# Redesigning a minibinder for the rubella virus p200 helicase

The target is the C-terminal helicase domain of rubella virus non-structural polyprotein p200.

Target sequence: RHTWRFPDCWAARLRAGLDYDVEGEHAGTFACNLWDGRQVDLHLAFSRETVRRLHEAGIRAYTVREAQGMSVGTACIHVGRDGTDVALALTRDLAIVSLTRASDALYLHELEDGSLRAAGLSAFLDAGALAELKEVPAGID

Starting binder: MEELLRLREELKTASADEFAEIMKRVRRRPEIFSNRAVKHIESIAREEGADGGRKQLLEIVDGLINYKEEQQ

This is the structural model for those sequences.
Amino acid sequence: RHTWRFPDCWAARLRAGLDYDVEGEHAGTFACNLWDGRQVDLHLAFSRETVRRLHEAGIRAYTVREAQGMSVGTACIHVGRDGTDVALALTRDLAIVSLTRASDALYLHELEDGSLRAAGLSAFLDAGALAELKEVPAGID
Amino acid sequence: MEELLRLREELKTASADEFAEIMKRVRRRPEIFSNRAVKHIESIAREEGADGGRKQLLEIVDGLINYKEEQQ
Repeated sequence: RHTWRFPDCWAARLRAGLDYDVEGEHAGTFACNLWDGRQVDLHLAFSRETVRRLHEAGIRAYTVREAQGMSVGTACIHVGRDGTDVALALTRDLAIVSLTRASDALYLHELEDGSLRAAGLSAFLDAGALAELKEVPAGID
Repeated sequence: MEELLRLREELKTASADEFAEIMKRVRRRPEIFSNRAVKHIESIAREEGADGGRKQLLEIVDGLINYKEEQQ
């Protein structure tokens, strides 16, 4: 059994979505929404190529593997349609690492149309954000 | 690596029946294709048909090949 620095409600979502035996530290709220460009403590991507693209856009980011062991208040996971991003996000251990860095809020960003669904990450969005994703084309930034 | 390259070529032109046989091989390799990935491909196939599942698996195989080449 694993204990993480986030509320029980997020732990429950991770148990359901990843079949991961995890518990939160306390009652409280956790939000998982689409990234709207706001400042976050940690930017993540699965592939080195996507990290490089983020660096070129002025966003300091780490691969999910590099971020292992980090703990922050807020994080954003950026996902491209590079097949490496999709393949790694569908790896259970890397999905767990990516989804467990933040204690307060997580943001998901589609670098390309449909990337969150292709990577199996859209199911972790709050219901309102998931509905918004299905209606809005990727790349509106 | 040679297995991933063969799978990629097979998937490019796989029929629905061939895709189903490929998925049996995929399920037997959990060290390559996690249960999460398999469940996701199967979900796509239910929603979009075998052609959708094939395209999703092909995308994953391409990604794994690229990742392994980067590790080399």

All structures and binding outcomes here are computer predictions, not measurements.

## H40A

His40, on the binder's third helix, rests against target Leu90 and Gly120 and hydrogen-bonds to the backbone of Arg117 and Ala118. Trimming it to alanine is expected to hurt. The mutant cannot be placed reliably on the target, perhaps because a methyl group fills too little of this site. The starting design remains the template, the best design so far and the basis for the next mutant.

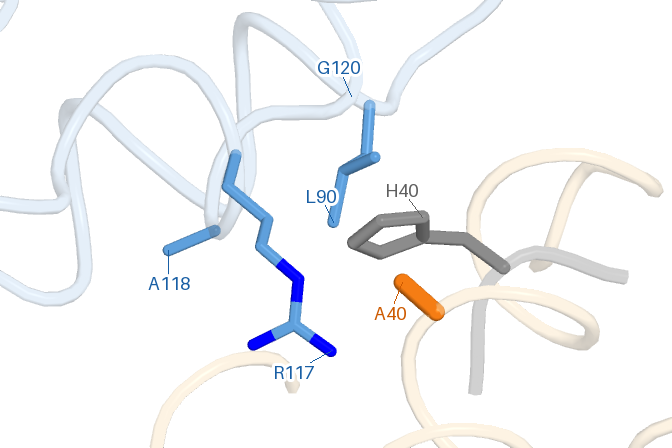
H40A beside target Leu90, Arg117, Ala118 and Gly120, with the old side chain gray, the new one orange and target residues blue. Throughout, dashed lines are the polar contacts of just the one model drawn; a bond that most other predictions lack is treated as absent in the text.

## N66T

On the binder's fourth helix, Asn66 only grazes target Asp82 and Thr84. With threonine there, the mutant scores about level with the template and is not kept. Thr66 settles against Thr84 while binder Tyr67 loses its contact there, so gains and losses may cancel.

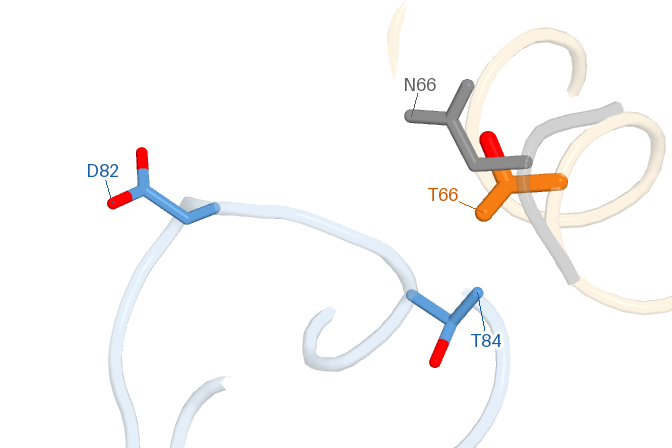
N66T near target Asp82 and Thr84.

## A37Y/G63Q

Binder Ala37, on helix 3, brushes target Leu90, while the backbone of Gly63, on helix 4, hydrogen-bonds to target Thr84. Enlarging both gives a mutant that scores below the template. Its binding position is uncertain, and crowding at either site could be responsible.

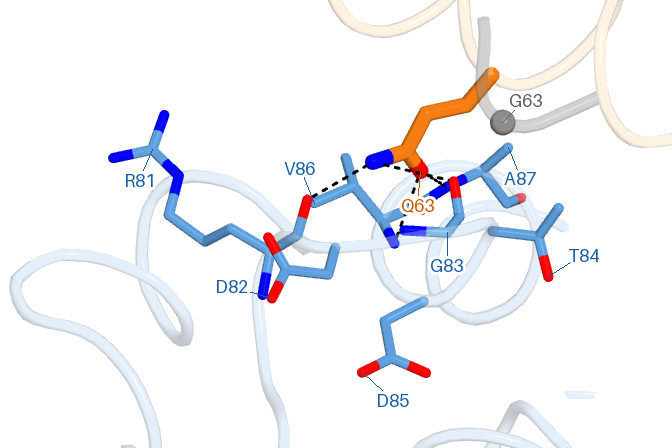
G63Q alongside the target stretch from Arg81 to Ala87.

## H40E

Glutamate replaces binder His40, which contacts target Leu90 and the backbone of Arg117 and Ala118. This replacement is expected to hurt, and no dependable complex emerges. Glutamate normally cannot donate a hydrogen bond, and its charge probably sits poorly between a leucine and backbone carbonyls.

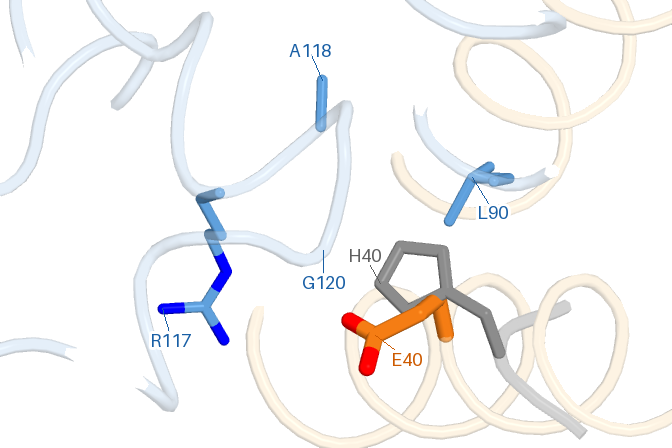
H40E with target Leu90, Arg117, Ala118 and Gly120.

## H40N

The same histidine, lying against target Leu90 and Gly120, becomes asparagine. The mutant scores above the template and takes its place. Asn40 keeps the Leu90 contact and the hydrogen bond to the backbone of target Arg117, while binder Arg36 now leans on Gly120. A compact, neutral amide may fit well while leaving its neighbor more room.

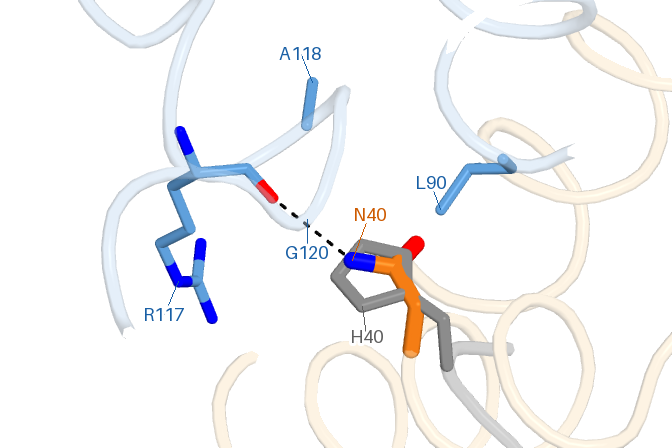
H40N among target Leu90, Arg117, Ala118 and Gly120.

## G63Q

In the new template, binder Gly63 shares a backbone-to-backbone hydrogen bond with target Gly83. Glutamine here, this time as a lone replacement, is expected to hurt badly. The binder has no clear placement, which suggests that the chains approach too closely to admit the side chain.

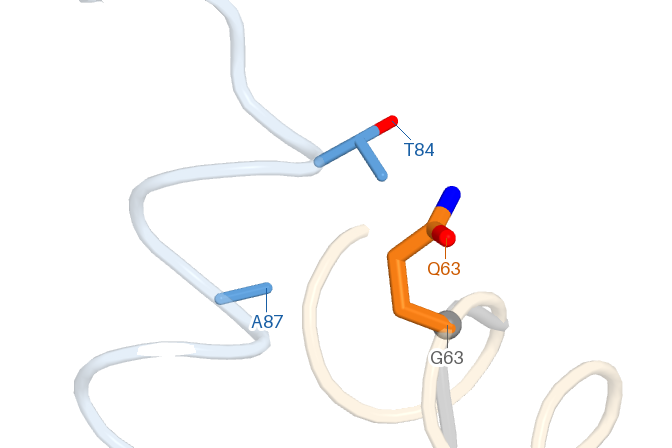
G63Q near target Thr84 and Ala87, with the old binder overlaid on the new pose.

## R36E/N40L

Arg36, on binder helix 3, touches target Leu18, Leu90, Ala95 and Gly120 and hydrogen-bonds to the backbone of Ala89, Ala119 and Gly120. Binder Asn40 meets target Leu90 and Arg117. Replacing them with glutamate and leucine gives a mutant that scores far below the template, with no trustworthy binding geometry. A negative charge facing backbone carbonyls is a plausible cause, though this mutant cannot separate the replacements.

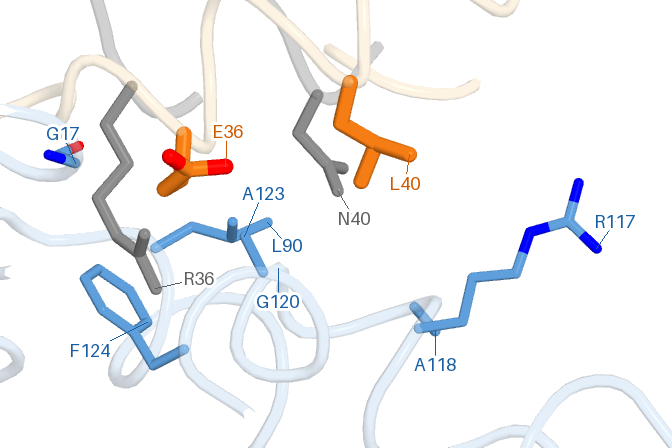
R36E/N40L with target residues including Leu90, Arg117, Gly120 and Phe124.

## N40F/N66Q

Binder Asn40, bonded to the backbone of target Arg117, becomes phenylalanine, and Asn66, just within reach of target Thr84, becomes glutamine. The pair is expected to hurt. Phe40 lies against target Leu90, Ala118 and Gly120, and Gln66 hydrogen-bonds to Thr84, but binder Glu47 and Glu48 lose their salt bridges to Arg117. The bulky ring may be nudging helix 3 out of position.

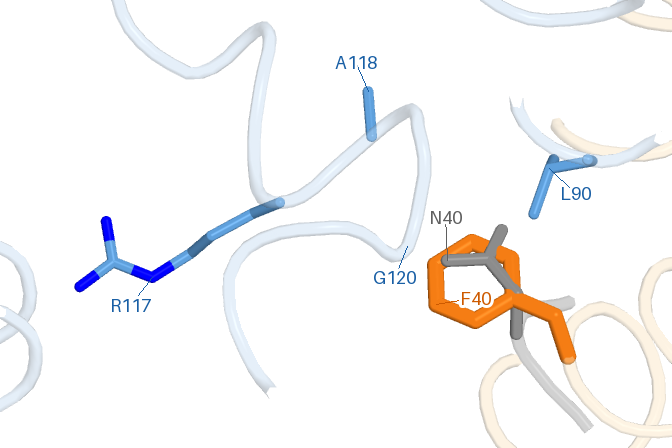
N40F beside target Leu90, Arg117, Ala118 and Gly120.

## E59K/N66K

On binder helix 4, Glu59 forms a salt bridge with target Arg81 and touches Val86, while Asn66 skims target Thr84. With lysine at both positions, the mutant scores far above the template, and both replacements carry forward.

Lys59 pairs with target Asp141 and lies along Gly83 and Val86, while Lys66 pairs with target Asp82. Binder Ile44 and Ile60 also gain contacts with target Ala138 and Ala87, respectively. These gains apparently outweigh placing Lys59 near the like charge of Arg81, although neither lysine can be credited alone.

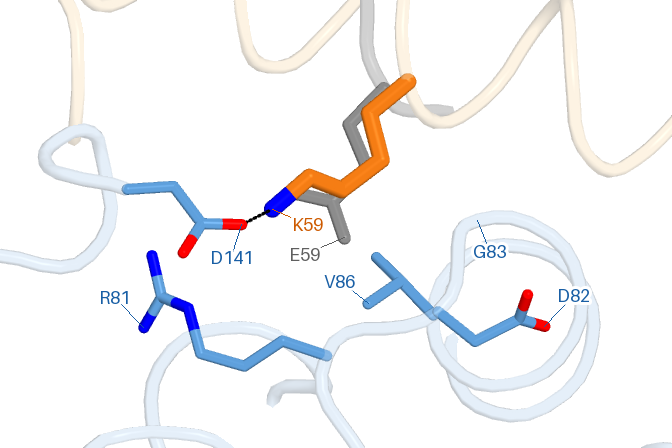
E59K with target Arg81, Asp82, Gly83, Val86 and Asp141.

## Y67F

Tyr67, on binder helix 4, rests on target Thr84 and Leu88. Removing its hydroxyl is expected to make little difference, so the template keeps tyrosine. Phe67 lets go of Thr84 but holds Leu88, suggesting that the ring does most of the work.

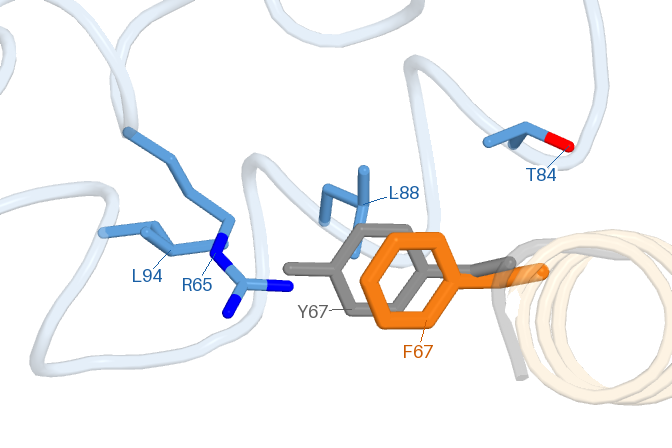
Y67F near target Arg65, Thr84, Leu88 and Leu94.

## G52F/G63A

These glycines both sit on binder helix 4, where Gly52 grazes target Gly139 and the Gly63 backbone bonds to target Thr84. Giving them side chains is expected to hurt greatly, and the complex becomes uncertain. Even a methyl group may be too much at position 63, but Phe52 could also be responsible.

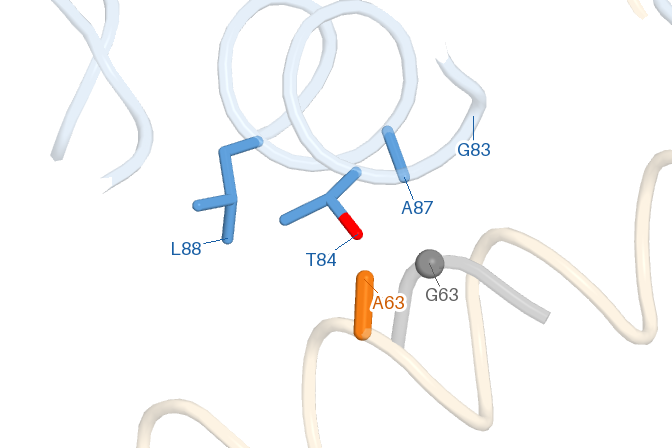
G63A beside target Gly83, Thr84, Ala87 and Leu88.

## N40L/Q56L

In the current template, binder Asn40 touches target Leu90, and both it and Gln56, on helix 4, hydrogen-bond to the backbone of target Ala118. The double leucine mutant scores roughly even with the template, which stays. Leu40 retains the Leu90 contact, while Leu56 makes only glancing contacts. The lost hydrogen bonds therefore seem dispensable, at least with neutral, medium-sized substitutes.

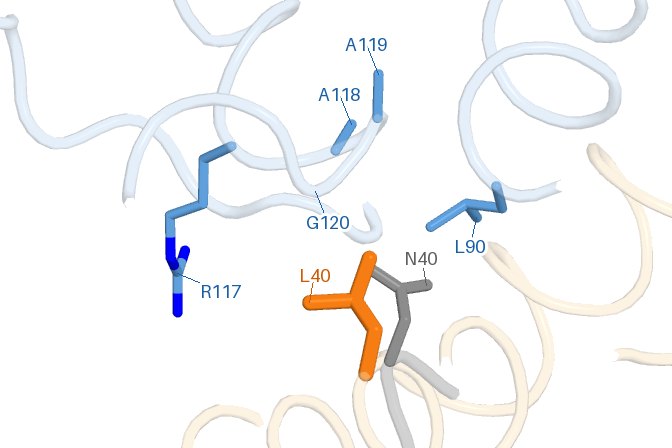
N40L with target Leu90 and Arg117 through Gly120.

## A37V

Binder Ala37, in light contact with target Leu90, grows to valine. The mutant scores below the template. Val37 meets Leu90 more fully, but binder Arg36 trades its hydrogen bonds to target Ala119 and Gly120 for one to the Leu90 backbone. The branched side chain may be disturbing its neighbor's fit.

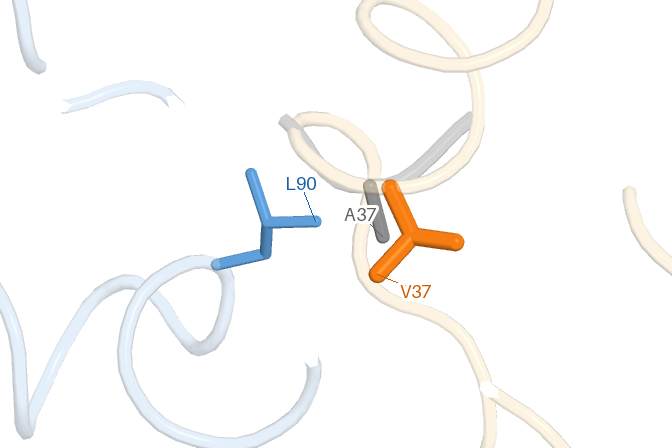
A37V next to target Leu90.

## R36V/L64E

Binder Arg36 spans target Leu18, Leu90 and Gly120 and bonds to the nearby backbone, while Leu64, on helix 4, touches target Ala87. Replacing them with valine and glutamate is expected to be about neutral, and neither is kept. Val36 contacts target Leu90 and Arg92, and Glu64 still reaches Ala87. The contacts do not readily explain why losing arginine's hydrogen bonds costs so little.

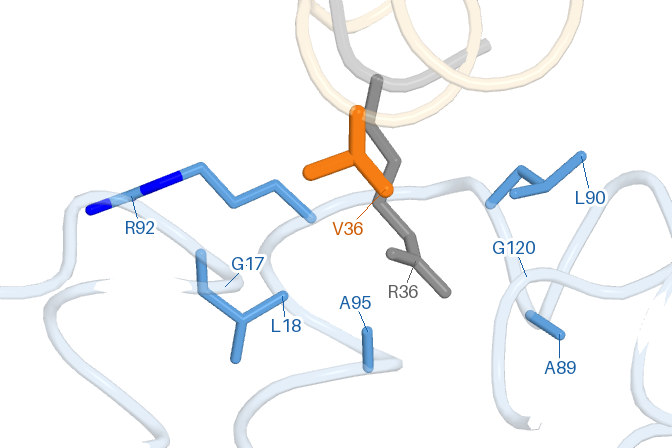
R36V among target residues including Leu18, Leu90, Arg92 and Gly120.

## I44V/I60F

Ile44, on binder helix 3, sits against target Ala138, and Ile60, on helix 4, against target Ala87 and Leu90. With the first shortened and the second enlarged, the mutant scores far below the template. Both new residues keep the same partners, so the contacts offer little explanation. The rigid ring may fit poorly, or valine may leave a gap.

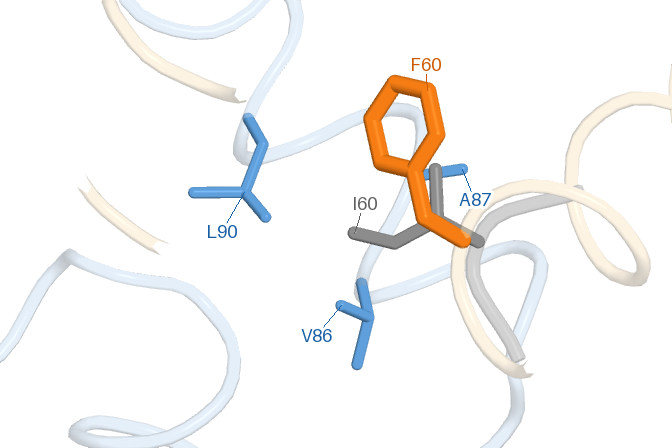
I60F with target Val86, Ala87 and Leu90.

## R36N/E48N

Binder Arg36 bonds to the backbone of target Ala89, Ala119 and Gly120. Farther along helix 3, Glu48 touches target Pro137 and bonds to the backbone of Ala138 and Gly139. Asparagine at both sites is expected to hurt severely. Asn36 hardly reaches the target, Asn48 makes no lasting contact, and binder Ile44 and Gln56 lose contacts too. Weakening both sites at once may loosen the whole helix.

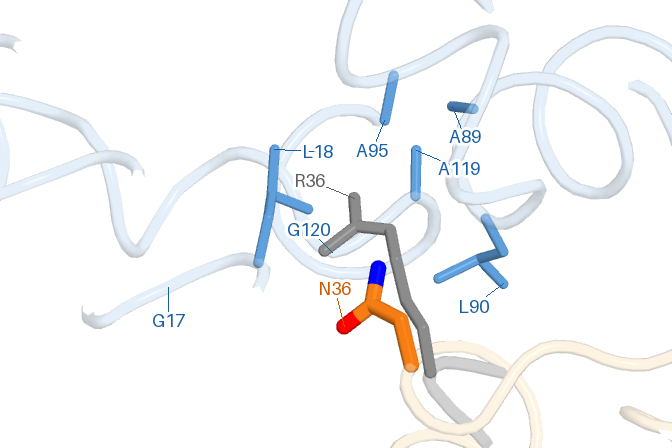
R36N near target residues including Ala89, Leu90, Ala119 and Gly120.

## Y67F/Q71Y

Near the binder's C-terminus, Tyr67 contacts target Thr84 and Leu88, and Gln71 brushes target Arg65. The phenylalanine and tyrosine mutant scores below the template. Phe67 keeps Leu88, and Tyr71 touches and hydrogen-bonds to target Arg48 and Arg65. Since Y67F alone is about neutral, Q71Y or the combination is the likely liability, for reasons these added contacts do not reveal.

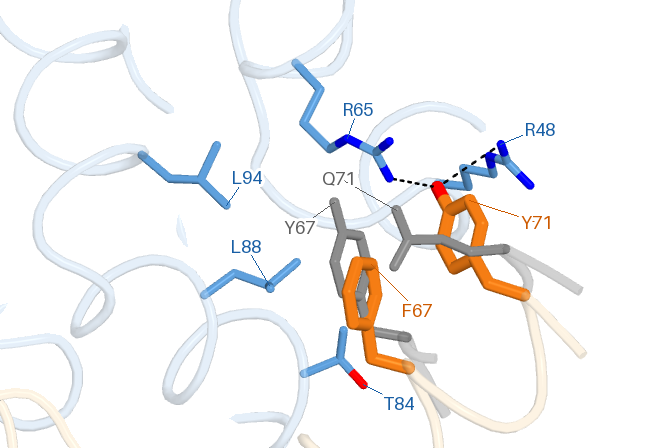
Y67F/Q71Y with target Arg48, Arg65, Thr84, Leu88 and Leu94.

## S34L/K59Q

Ser34, in a binder loop, hydrogen-bonds to the backbone of target Leu90, while binder Lys59 pairs with target Asp141. Switching them to leucine and glutamine is expected to hurt a great deal, and no convincing arrangement is found. The missing hydroxyl, the missing charge or both could be the cause.

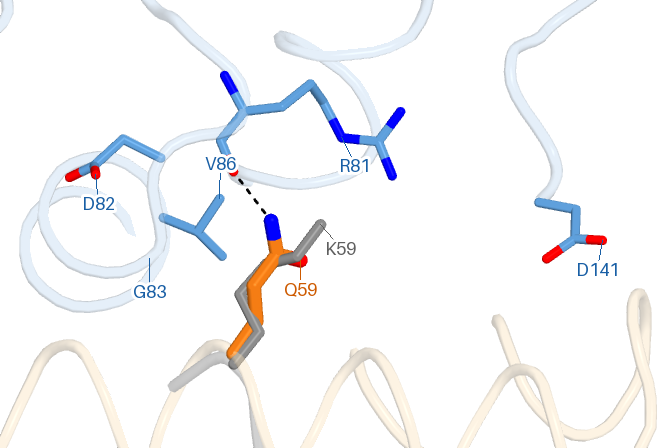
K59Q beside target Arg81, Asp82, Gly83, Val86 and Asp141.

## S15N/Q56Y

Ser15 lies in a binder loop with no persistent target contact, and binder Gln56 bonds to the backbone of target Ala118. With asparagine and tyrosine, the mutant scores above the template, and both replacements are kept. Tyr56 preserves the hydrogen bond and nestles against target Val86, Ala118 and Ala138, while Asn15 stays out of the interface. The ring's added packing is the likelier explanation, though it is not tested alone.

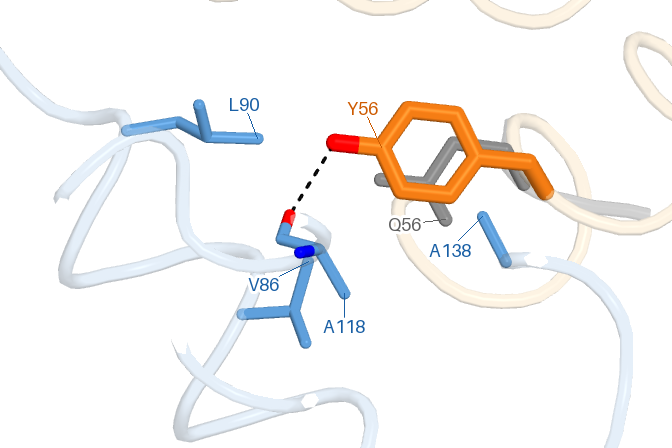
Q56Y among target Val86, Leu90, Ala118 and Ala138.

## S15N/H40N/Q56Y/E59K/N66K

The best design overall combines these replacements. It scores far above the starting binder, and its interface is predicted with confidence.

Final binder: MEELLRLREELKTANADEFAEIMKRVRRRPEIFSNRAVKNIESIAREEGADGGRKYLLKIVDGLIKYKEEQQ

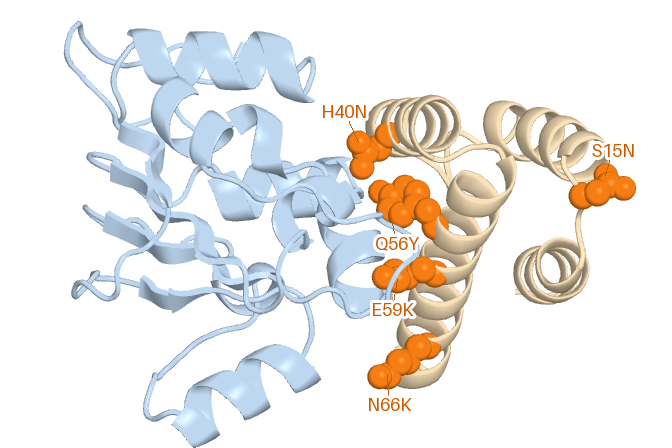
The final complex, with the target pale blue, the binder pale orange and side chains that differ from the start as orange spheres.

## What this target wants from a binder

The predictions favor helices 3 and 4 covering the target's nonpolar stretch from Val86 to Leu90 and reaching across to Ala118 and Ala138. Binder Ile44, Ile60 and an aromatic ring at 67 supply packing, and tyrosine at 56 appears to combine packing with a backbone hydrogen bond. Position 40 prefers a neutral, medium-sized side chain, with asparagine the best single replacement tried. Binder Ser34 and Arg36 bond to the target backbone, although valine at 36 is tolerated alongside L64E.

Around this core, the favored design has binder Glu47 and Glu48 facing target Arg117, and lysines at 59 and 66. The lysines' partners vary: in the final complex, Lys59 bonds to the backbone of target Arg81 and Lys66 pairs with target Glu49. Long, positive side chains may therefore matter more here than any particular salt bridge.

The predictions also favor keeping glycine at binder position 63 and alanine at 37, and avoiding alanine or glutamate at 40. They weigh strongly against R36E/N40L, R36N/E48N, I44V/I60F and S34L/K59Q, though only as pairs. Extra contact is not enough by itself, since mutants carrying Val37, Phe40 or Tyr71 touch more of the target at those positions and still score below their templates.